# Editing a minibinder against a DYW domain-containing protein

The target is a DYW domain-containing protein from lamiids.

Target sequence: MMIPPNEVVLGSLLGSCSFHKNLELGECLIKELVQMYPDNTEYHVLLSNMYSLAGRNDKANSIRVVLRSRGVRKVPGISSIYVGGQIHCFSAGDKLHPQIQEIYMMLDEMIRKVRLAGYAPDTTCDYYGYDQEEKEQALFSHSEKLAVCFGLISTQAGMPLYILKNLRICQDCHSAMKVVSKVYNREIVIRDRNRFHRFKLGSCSCFDYW

Starting binder sequence: GEEEVIEALRGIVEKYKEELEKGQARPIVLLGAQFAIAPVISAFDDVDEKWLHEQADEALKQLEEFVEEYERKNQ

The two are predicted to dock like this:
């Protein structure tokens, strides 16, 4: 008797395999997910990233060509935070928020502090054609980081921050949020597409296996 | 404790079911429920964390299923 894997279980195992570079198991799991859910481009992106990490850029690019030939475009990441009775939404590189200058000033400060405290930007994914500075700048303006910055400037020290993300939180933002929670002594709860992540004192409730 | 978690989550789910029945839009109901549930994750350090997250996920799933059924019945 064959019991098909649950999408959430497979997605969690895939995240762990990508993080730990277990290519054979990861490839097998991702191919099953792609067959079961062919319209869910997250699994295609995960497979592409896994091949890139393994130095198999030919296979990584083949997957991206397939996505483009289907007309599939990356859904933009949007993060929301509830402050002062209002929901504030951010997209990557957002420049439309009324306090955007203050948010980007906070972003620069936050990134400096968390890098000193051990955050290392992970620029290994999806920034083709950019030099290293451009890759880091794009990474720093992900919607989660902007939402957290707005939370830091607009709420009292010590208050928890509650954020919703429409997509799965990326590995770089996940690493950053752990360090932010320690540096600023803030509890950060992010509900991404799949689960709640609680960041506190430098760790996440998922223990890095999301 | 666990009893308080279950009561808090049940109250949130029932509140947002009522908002839907009063005509509130699906995105507002689901977004509002998620923002209401997230503080429950922060508030209860006296329970098993894995269990707490499972209860929060189940509560949200129950509301999502209710919303889908409500919309099917009231097209």

All structures here are computed, and each edit's effect comes from comparing predicted interfaces, not from measurement.

## Design 1: F35Y

The edit F35Y loosens the binder's predicted hold on the target. In the starting design, F35 lies in the binder's second helix and packs against the target's strand residues S80, I81, Y82, I87, Y162 and L164. Tyrosine keeps most of this packing and adds hydrogen bonds to the target's S80 and to the backbone of S80 and I81.

The new bonds bring no net gain, perhaps because fitting a hydroxyl into this largely nonpolar site, and stripping it of water, costs more than they return. The starting design remains the running best.

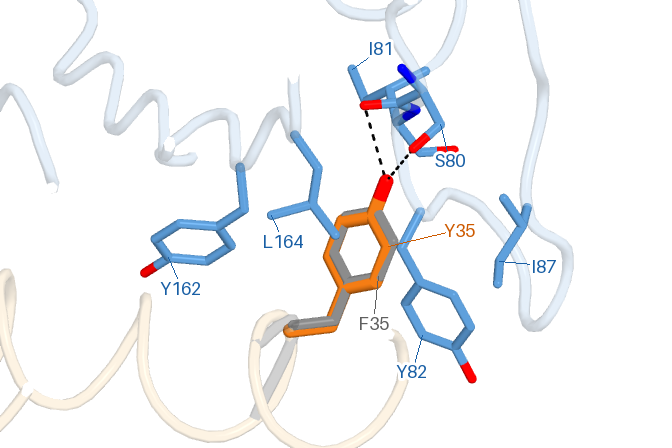
F35Y, with the old side chain in gray, the new one in orange and the target's S80, I81, Y82, I87, Y162 and L164 in blue. Throughout, dashed lines are the polar contacts of just the one model drawn; some don't hold up in repeat predictions, and the text doesn't count them.

## Design 2: Q34L

Q34L probably leaves the binder binding the target far less tightly. Q34, also in the second helix, rests against the target's L164. Leucine might seem a natural partner for another leucine, yet the variant yields no reliable model of the complex. Glutamine's polar amide may matter here, although its one packing contact does not explain so large a loss. The binder keeps Q34.

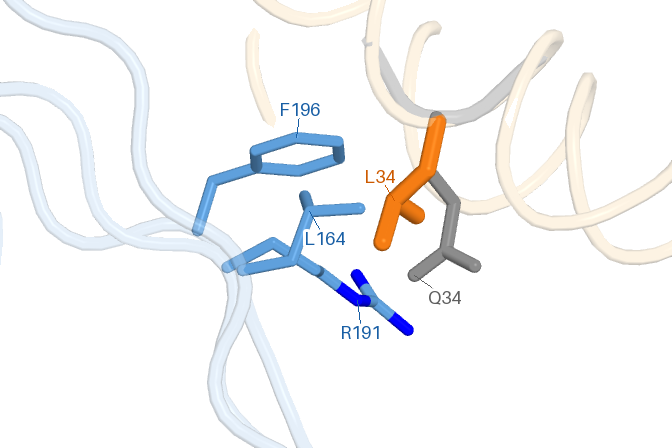
Q34L with the target's L164, R191 and F196.

## Design 3: D57Y

Following D57Y, predicted binding to the target is greatly reduced. D57, in the binder's third helix, forms a salt bridge with the target's R191. Tyrosine gives up that bridge and only grazes the target's N194.

Elsewhere, the binder's Q34 gains a hydrogen bond to the target's R191, and the binder's L60 meets the target's F196, but these do not compensate. The likely lesson is that a negative charge suits this position better than a large neutral ring. The edit is dropped.

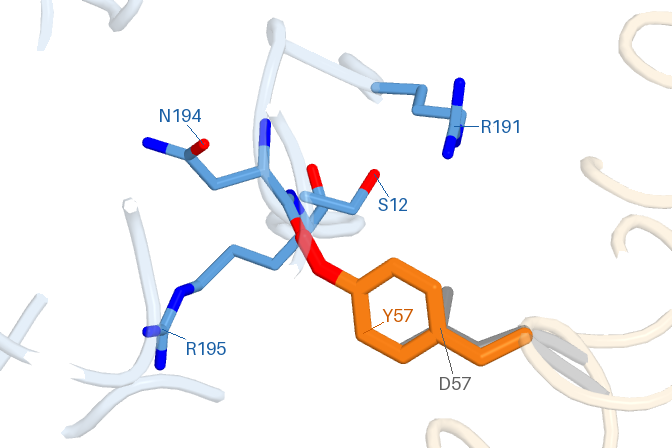
D57Y with the target's S12, R191, N194 and R195.

## Design 4: I41S

Modelled binding with I41S worsens sharply. I41, in the second helix, packs against the target's V189, F196 and R198, whereas the small, polar serine reaches only F196. The binder shifts, so that its F35 and S42 lose their packing on the target's Y162 and its I37 leaves the target's F196.

New contacts, including ones with the target's L23, L53 and S205, do not repair the loss. Isoleucine's nonpolar bulk appears to help seat the whole helix, and I41 stays.

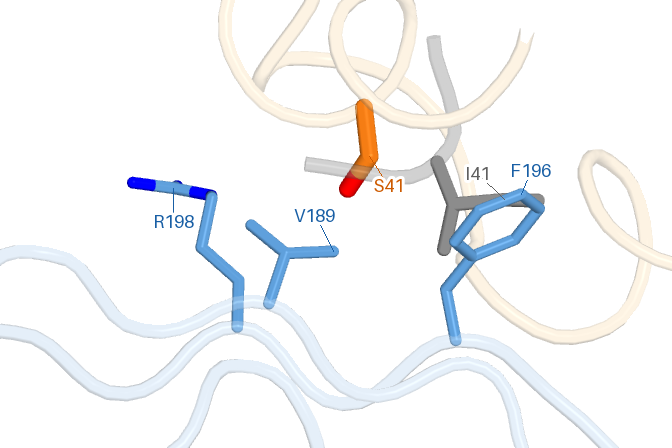
I41S with the target's V189, F196 and R198.

## Design 5: S42F

The edit is S42F, and the binder's predicted hold on the target becomes much looser. S42 sits late in the second helix, where it lies against the target's Y162 and hydrogen-bonds to both Y162 and E187. With phenylalanine, the complex cannot be modelled with confidence. The edit removes a hydroxyl and adds a large ring at once, so this design alone cannot separate lost bonding from crowding. It is not carried forward.

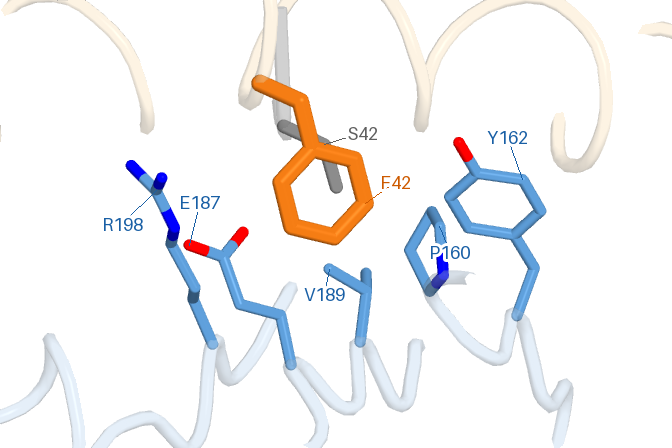
S42F with the target's P160, Y162, E187, V189 and R198.

## Design 6: S42Y

With S42Y, the binder is expected to bind the target far less tightly. Tyrosine has a hydroxyl, as serine does, but holds it much farther from the backbone, where it is unlikely to reproduce the bonds to the target's Y162 and E187. Again, no dependable bound arrangement emerges. Two aromatic replacements with the same outcome suggest that there is little room here. The running best is still the starting design.

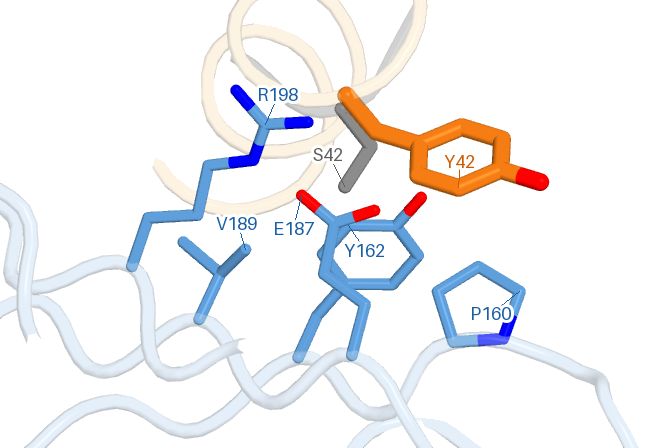
S42Y with the target's P160, Y162, E187, V189 and R198.

## Design 7: Q34E

Following Q34E, computed binding is reduced. Glutamate has nearly the shape of glutamine and still packs against the target's L164. The binder shifts, bringing its L60 onto the target's F196.

These contacts do not explain the decline. One possibility is that a neutral polar group suits this spot best, since the charged glutamate loses ground and the nonpolar leucine loses more. Q34 is retained.

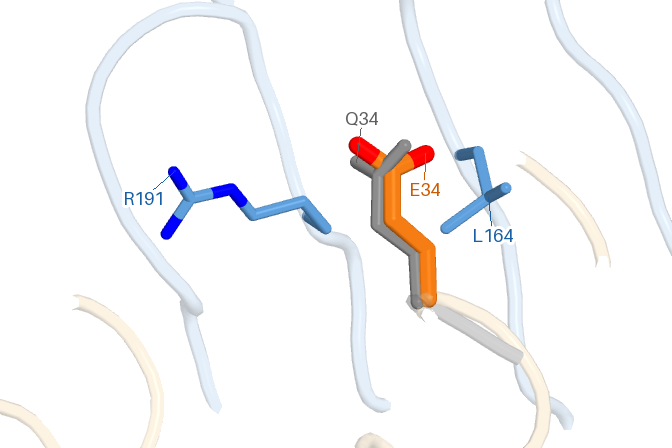
Q34E with the target's L164 and R191.

## Design 8: F35G

Predicted binding with F35G worsens greatly. Glycine removes the entire side chain that lay among the target's S80, I81, Y82, I87, Y162 and L164, and the binder can no longer be placed reliably. An unfilled nonpolar site is the likely cause, and glycine's flexibility may also weaken the helix. The edit is discarded.

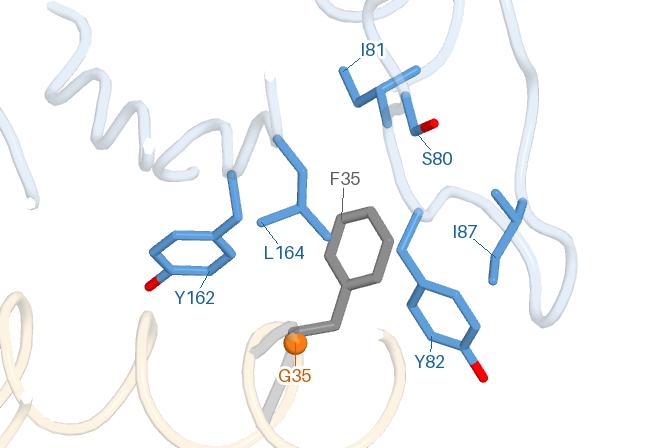
F35G with the target's S80, I81, Y82, I87, Y162 and L164.

## Design 9: E2K

The edit E2K makes the binder's predicted hold neither appreciably tighter nor looser. Position 2 lies at the beginning of the first helix, and neither glutamate nor lysine has a lasting contact with the target. The binder's L60 picks up packing on the target's F196, without evident benefit. The charge reversal probably matters little because it is away from the interface. The running best keeps E2.

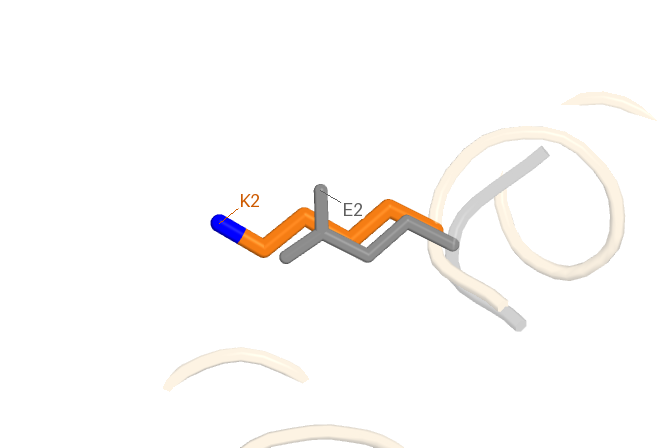
E2K, with no target residue near enough to be drawn.

## Design 10: I41Q

I41Q probably leaves the binder binding much less tightly. Glutamine is longer than serine, but it brings a polar amide to the place where isoleucine packs against the target's V189, F196 and R198. No trustworthy model of the complex results. Read alongside I41S, this suggests that length is not enough and that the site needs a nonpolar side chain. The edit is set aside.

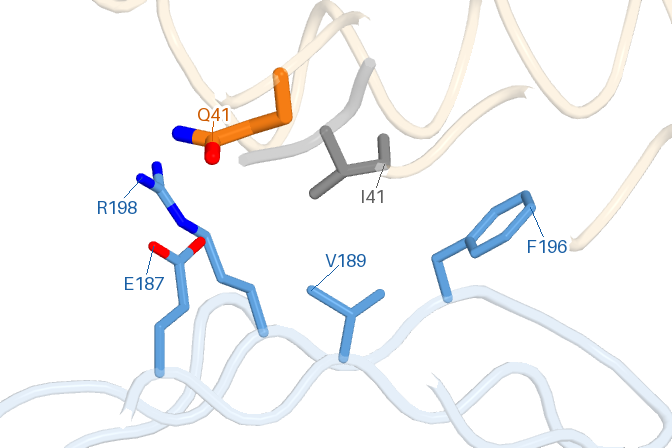
I41Q with the target's E187, V189, F196 and R198.

## Design 11: D45L

Following D45L, predicted binding to the target is reduced. D45 lies in the loop between the binder's second and third helices and forms a salt bridge with the target's R198. Leucine cannot pair with that charge and makes only glancing contact with the arginine. It appears to give up a useful electrostatic interaction with little packing in return, so D45 stays.

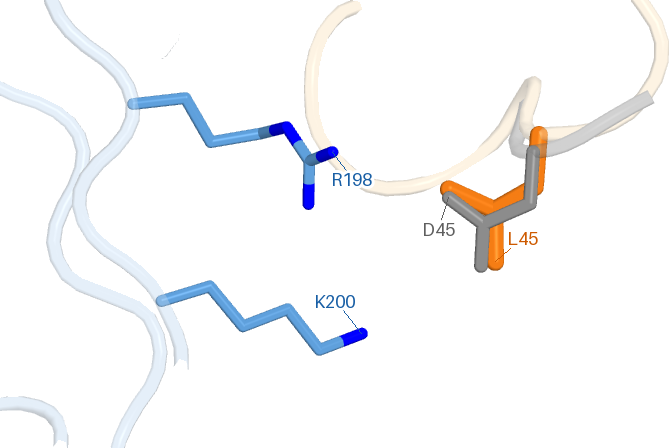
D45L with the target's R198 and K200.

## Design 12: F35I

Modelled binding with F35I worsens severely. Isoleucine is hydrophobic, but it is shorter than phenylalanine and branches close to the backbone, and the variant finds no convincing placement on the target.

The three edits at this position suggest that a flat aromatic ring is what fits among the target's Y82, I87, Y162 and L164. Tyrosine keeps the ring and suffers least, while glycine and isoleucine lack it and fare far worse. The starting design remains the running best.

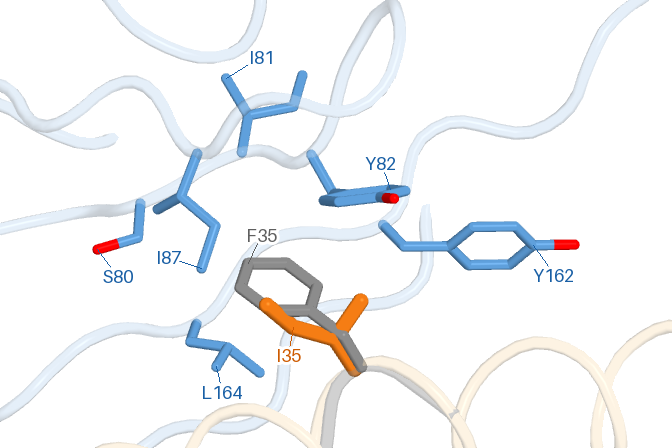
F35I with the target's S80, I81, Y82, I87, Y162 and L164.

## Design 13: P39M

The edit P39M tightens the binder's predicted hold on the target. P39, within the second helix, touches only the target's Y162. Methionine keeps that contact and also reaches the target's Y82. The binder shifts: its F35 gains the target's I163 and its A38 gains the target's V189 and F196, while its I41 loses V189.

A long, flexible, nonpolar side chain is well suited to lying against aromatic rings, which may explain the gain. Replacing proline also restores a backbone amide hydrogen and could let the helix settle differently. This design becomes the running best.

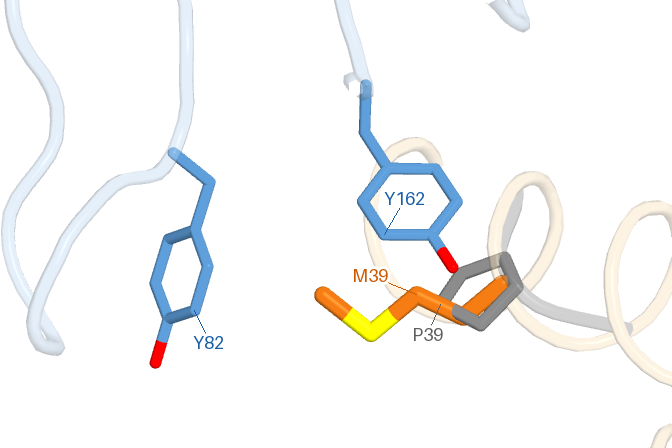
P39M with the target's Y82 and Y162.

## Design 14: H53M

Added to the running best, H53M probably leaves the binder binding the target more tightly. H53, in the third helix, packs on the target's F196 and hydrogen-bonds to that residue's backbone and to the target's S205. Methionine gives up both bonds but packs across the target's F196, H197, R198 and S205.

The binder shifts again. Its I41 regains the target's V189, its S42 meets the target's P160, and its D57 meets the target's R195. In exchange, the binder's F35 and A38 lose the target's I163 and F196, respectively, and its S42 loses a backbone hydrogen bond with the target's R198. Broader packing seems to outweigh the lost bonds, and the running best now carries P39M and H53M.

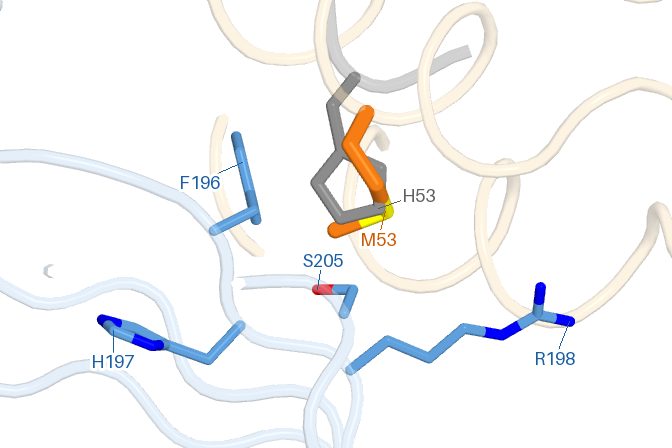
H53M with the target's F196, H197, R198 and S205.

## Design 15: P27A

Following P27A, computed binding is greatly reduced. P27 lies early in the second helix and has no persistent contact with the target, yet with alanine the complex cannot be modelled reliably. The contacts offer no explanation. Proline restricts the backbone and often favors the start of a helix, so it may help shape the binder itself. The running best keeps P27.

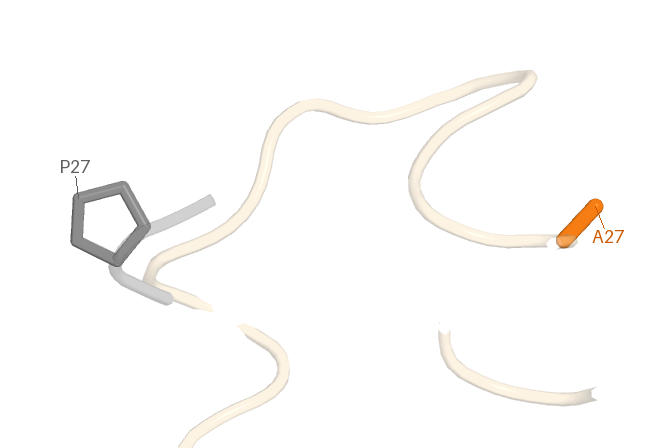
P27A, with no target residue in drawing range.

## Design 16: S42A

Predicted binding with S42A holds about steady. In the running best, S42 packs against the target's P160 and Y162 and hydrogen-bonds to its Y162 and E187. Alanine keeps the packing and loses the bonds. The binder shifts, placing its D45 near the like-charged E187 of the target.

The hydroxyl thus appears dispensable, at least alongside the two methionines. Together with S42F and S42Y, this points to small size as the main requirement. With no clear gain, S42 is retained.

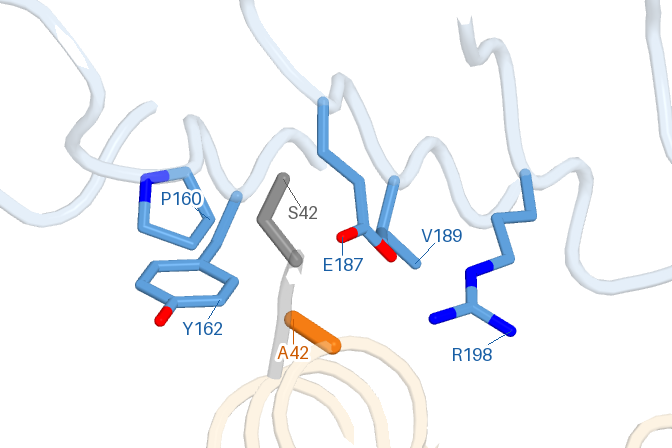
S42A with the target's P160, Y162, E187, V189 and R198.

## Design 17: D57E

The edit is D57E, and the binder's predicted hold on the target is essentially unchanged. Like aspartate, glutamate forms a salt bridge with the target's R191, packs on its R195 and hydrogen-bonds to the backbone of its F196. The longer side chain also packs on F196. Elsewhere, the binder's F35 and S42 gain packing on the target's I163 and E187, respectively, while the binder's M53 loses the target's H197.

Given the contrast with D57Y, the negative charge seems to matter more than the exact length. The running best keeps D57.

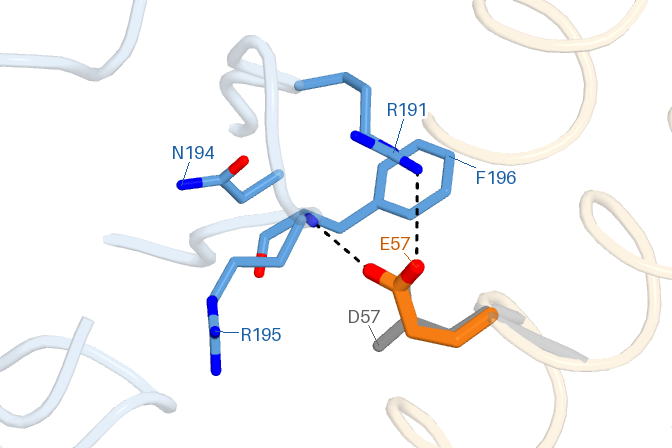
D57E with the target's R191, N194, R195 and F196.

## What the target favors

The best design overall is Design 14, which combines P39M and H53M. Its interface is modelled with confidence, and it is predicted to bind far better than the starting design.

Final binder sequence: GEEEVIEALRGIVEKYKEELEKGQARPIVLLGAQFAIAMVISAFDDVDEKWLMEQADEALKQLEEFVEEYERKNQ

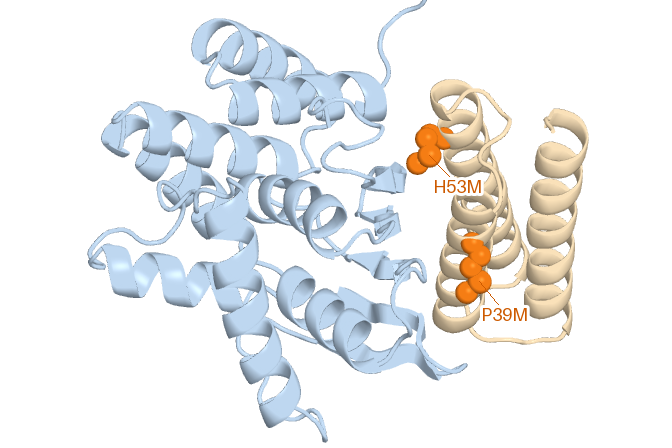
The final complex, with the target in pale blue, the binder in pale orange and the side chains changed by P39M and H53M as orange spheres.

The predictions favor a binder that covers two largely nonpolar patches on the target's strands. At the first, around the target's Y82, I87, Y162 and L164, they favor phenylalanine at binder position 35, methionine at 39 and neutral, polar glutamine at 34. At the second, around the target's V189, F196 and R198, they favor nonpolar isoleucine at binder position 41 and methionine at 53, supported by the binder's I37, A56 and L60, which are not varied here.

Acidic side chains are favored around this core. The binder's D45 pairs with the target's R198 and K200, and the binder's untested E49 also pairs with R198. Either aspartate or glutamate at binder position 57 suits the target's R191. Binder position 42, against the target's P160 and Y162, does best with a small residue such as serine or alanine.

The predictions disfavor losing the ring at binder position 35, polar residues at 41, aromatic bulk at 42, hydrophobic replacements for the acids at 45 and 57, and loss of the proline at 27, even though it makes no lasting contact. Extra hydrogen bonds are no assurance of progress: F35Y adds them and is predicted to bind less tightly, whereas H53M trades them for packing and is predicted to bind more tightly.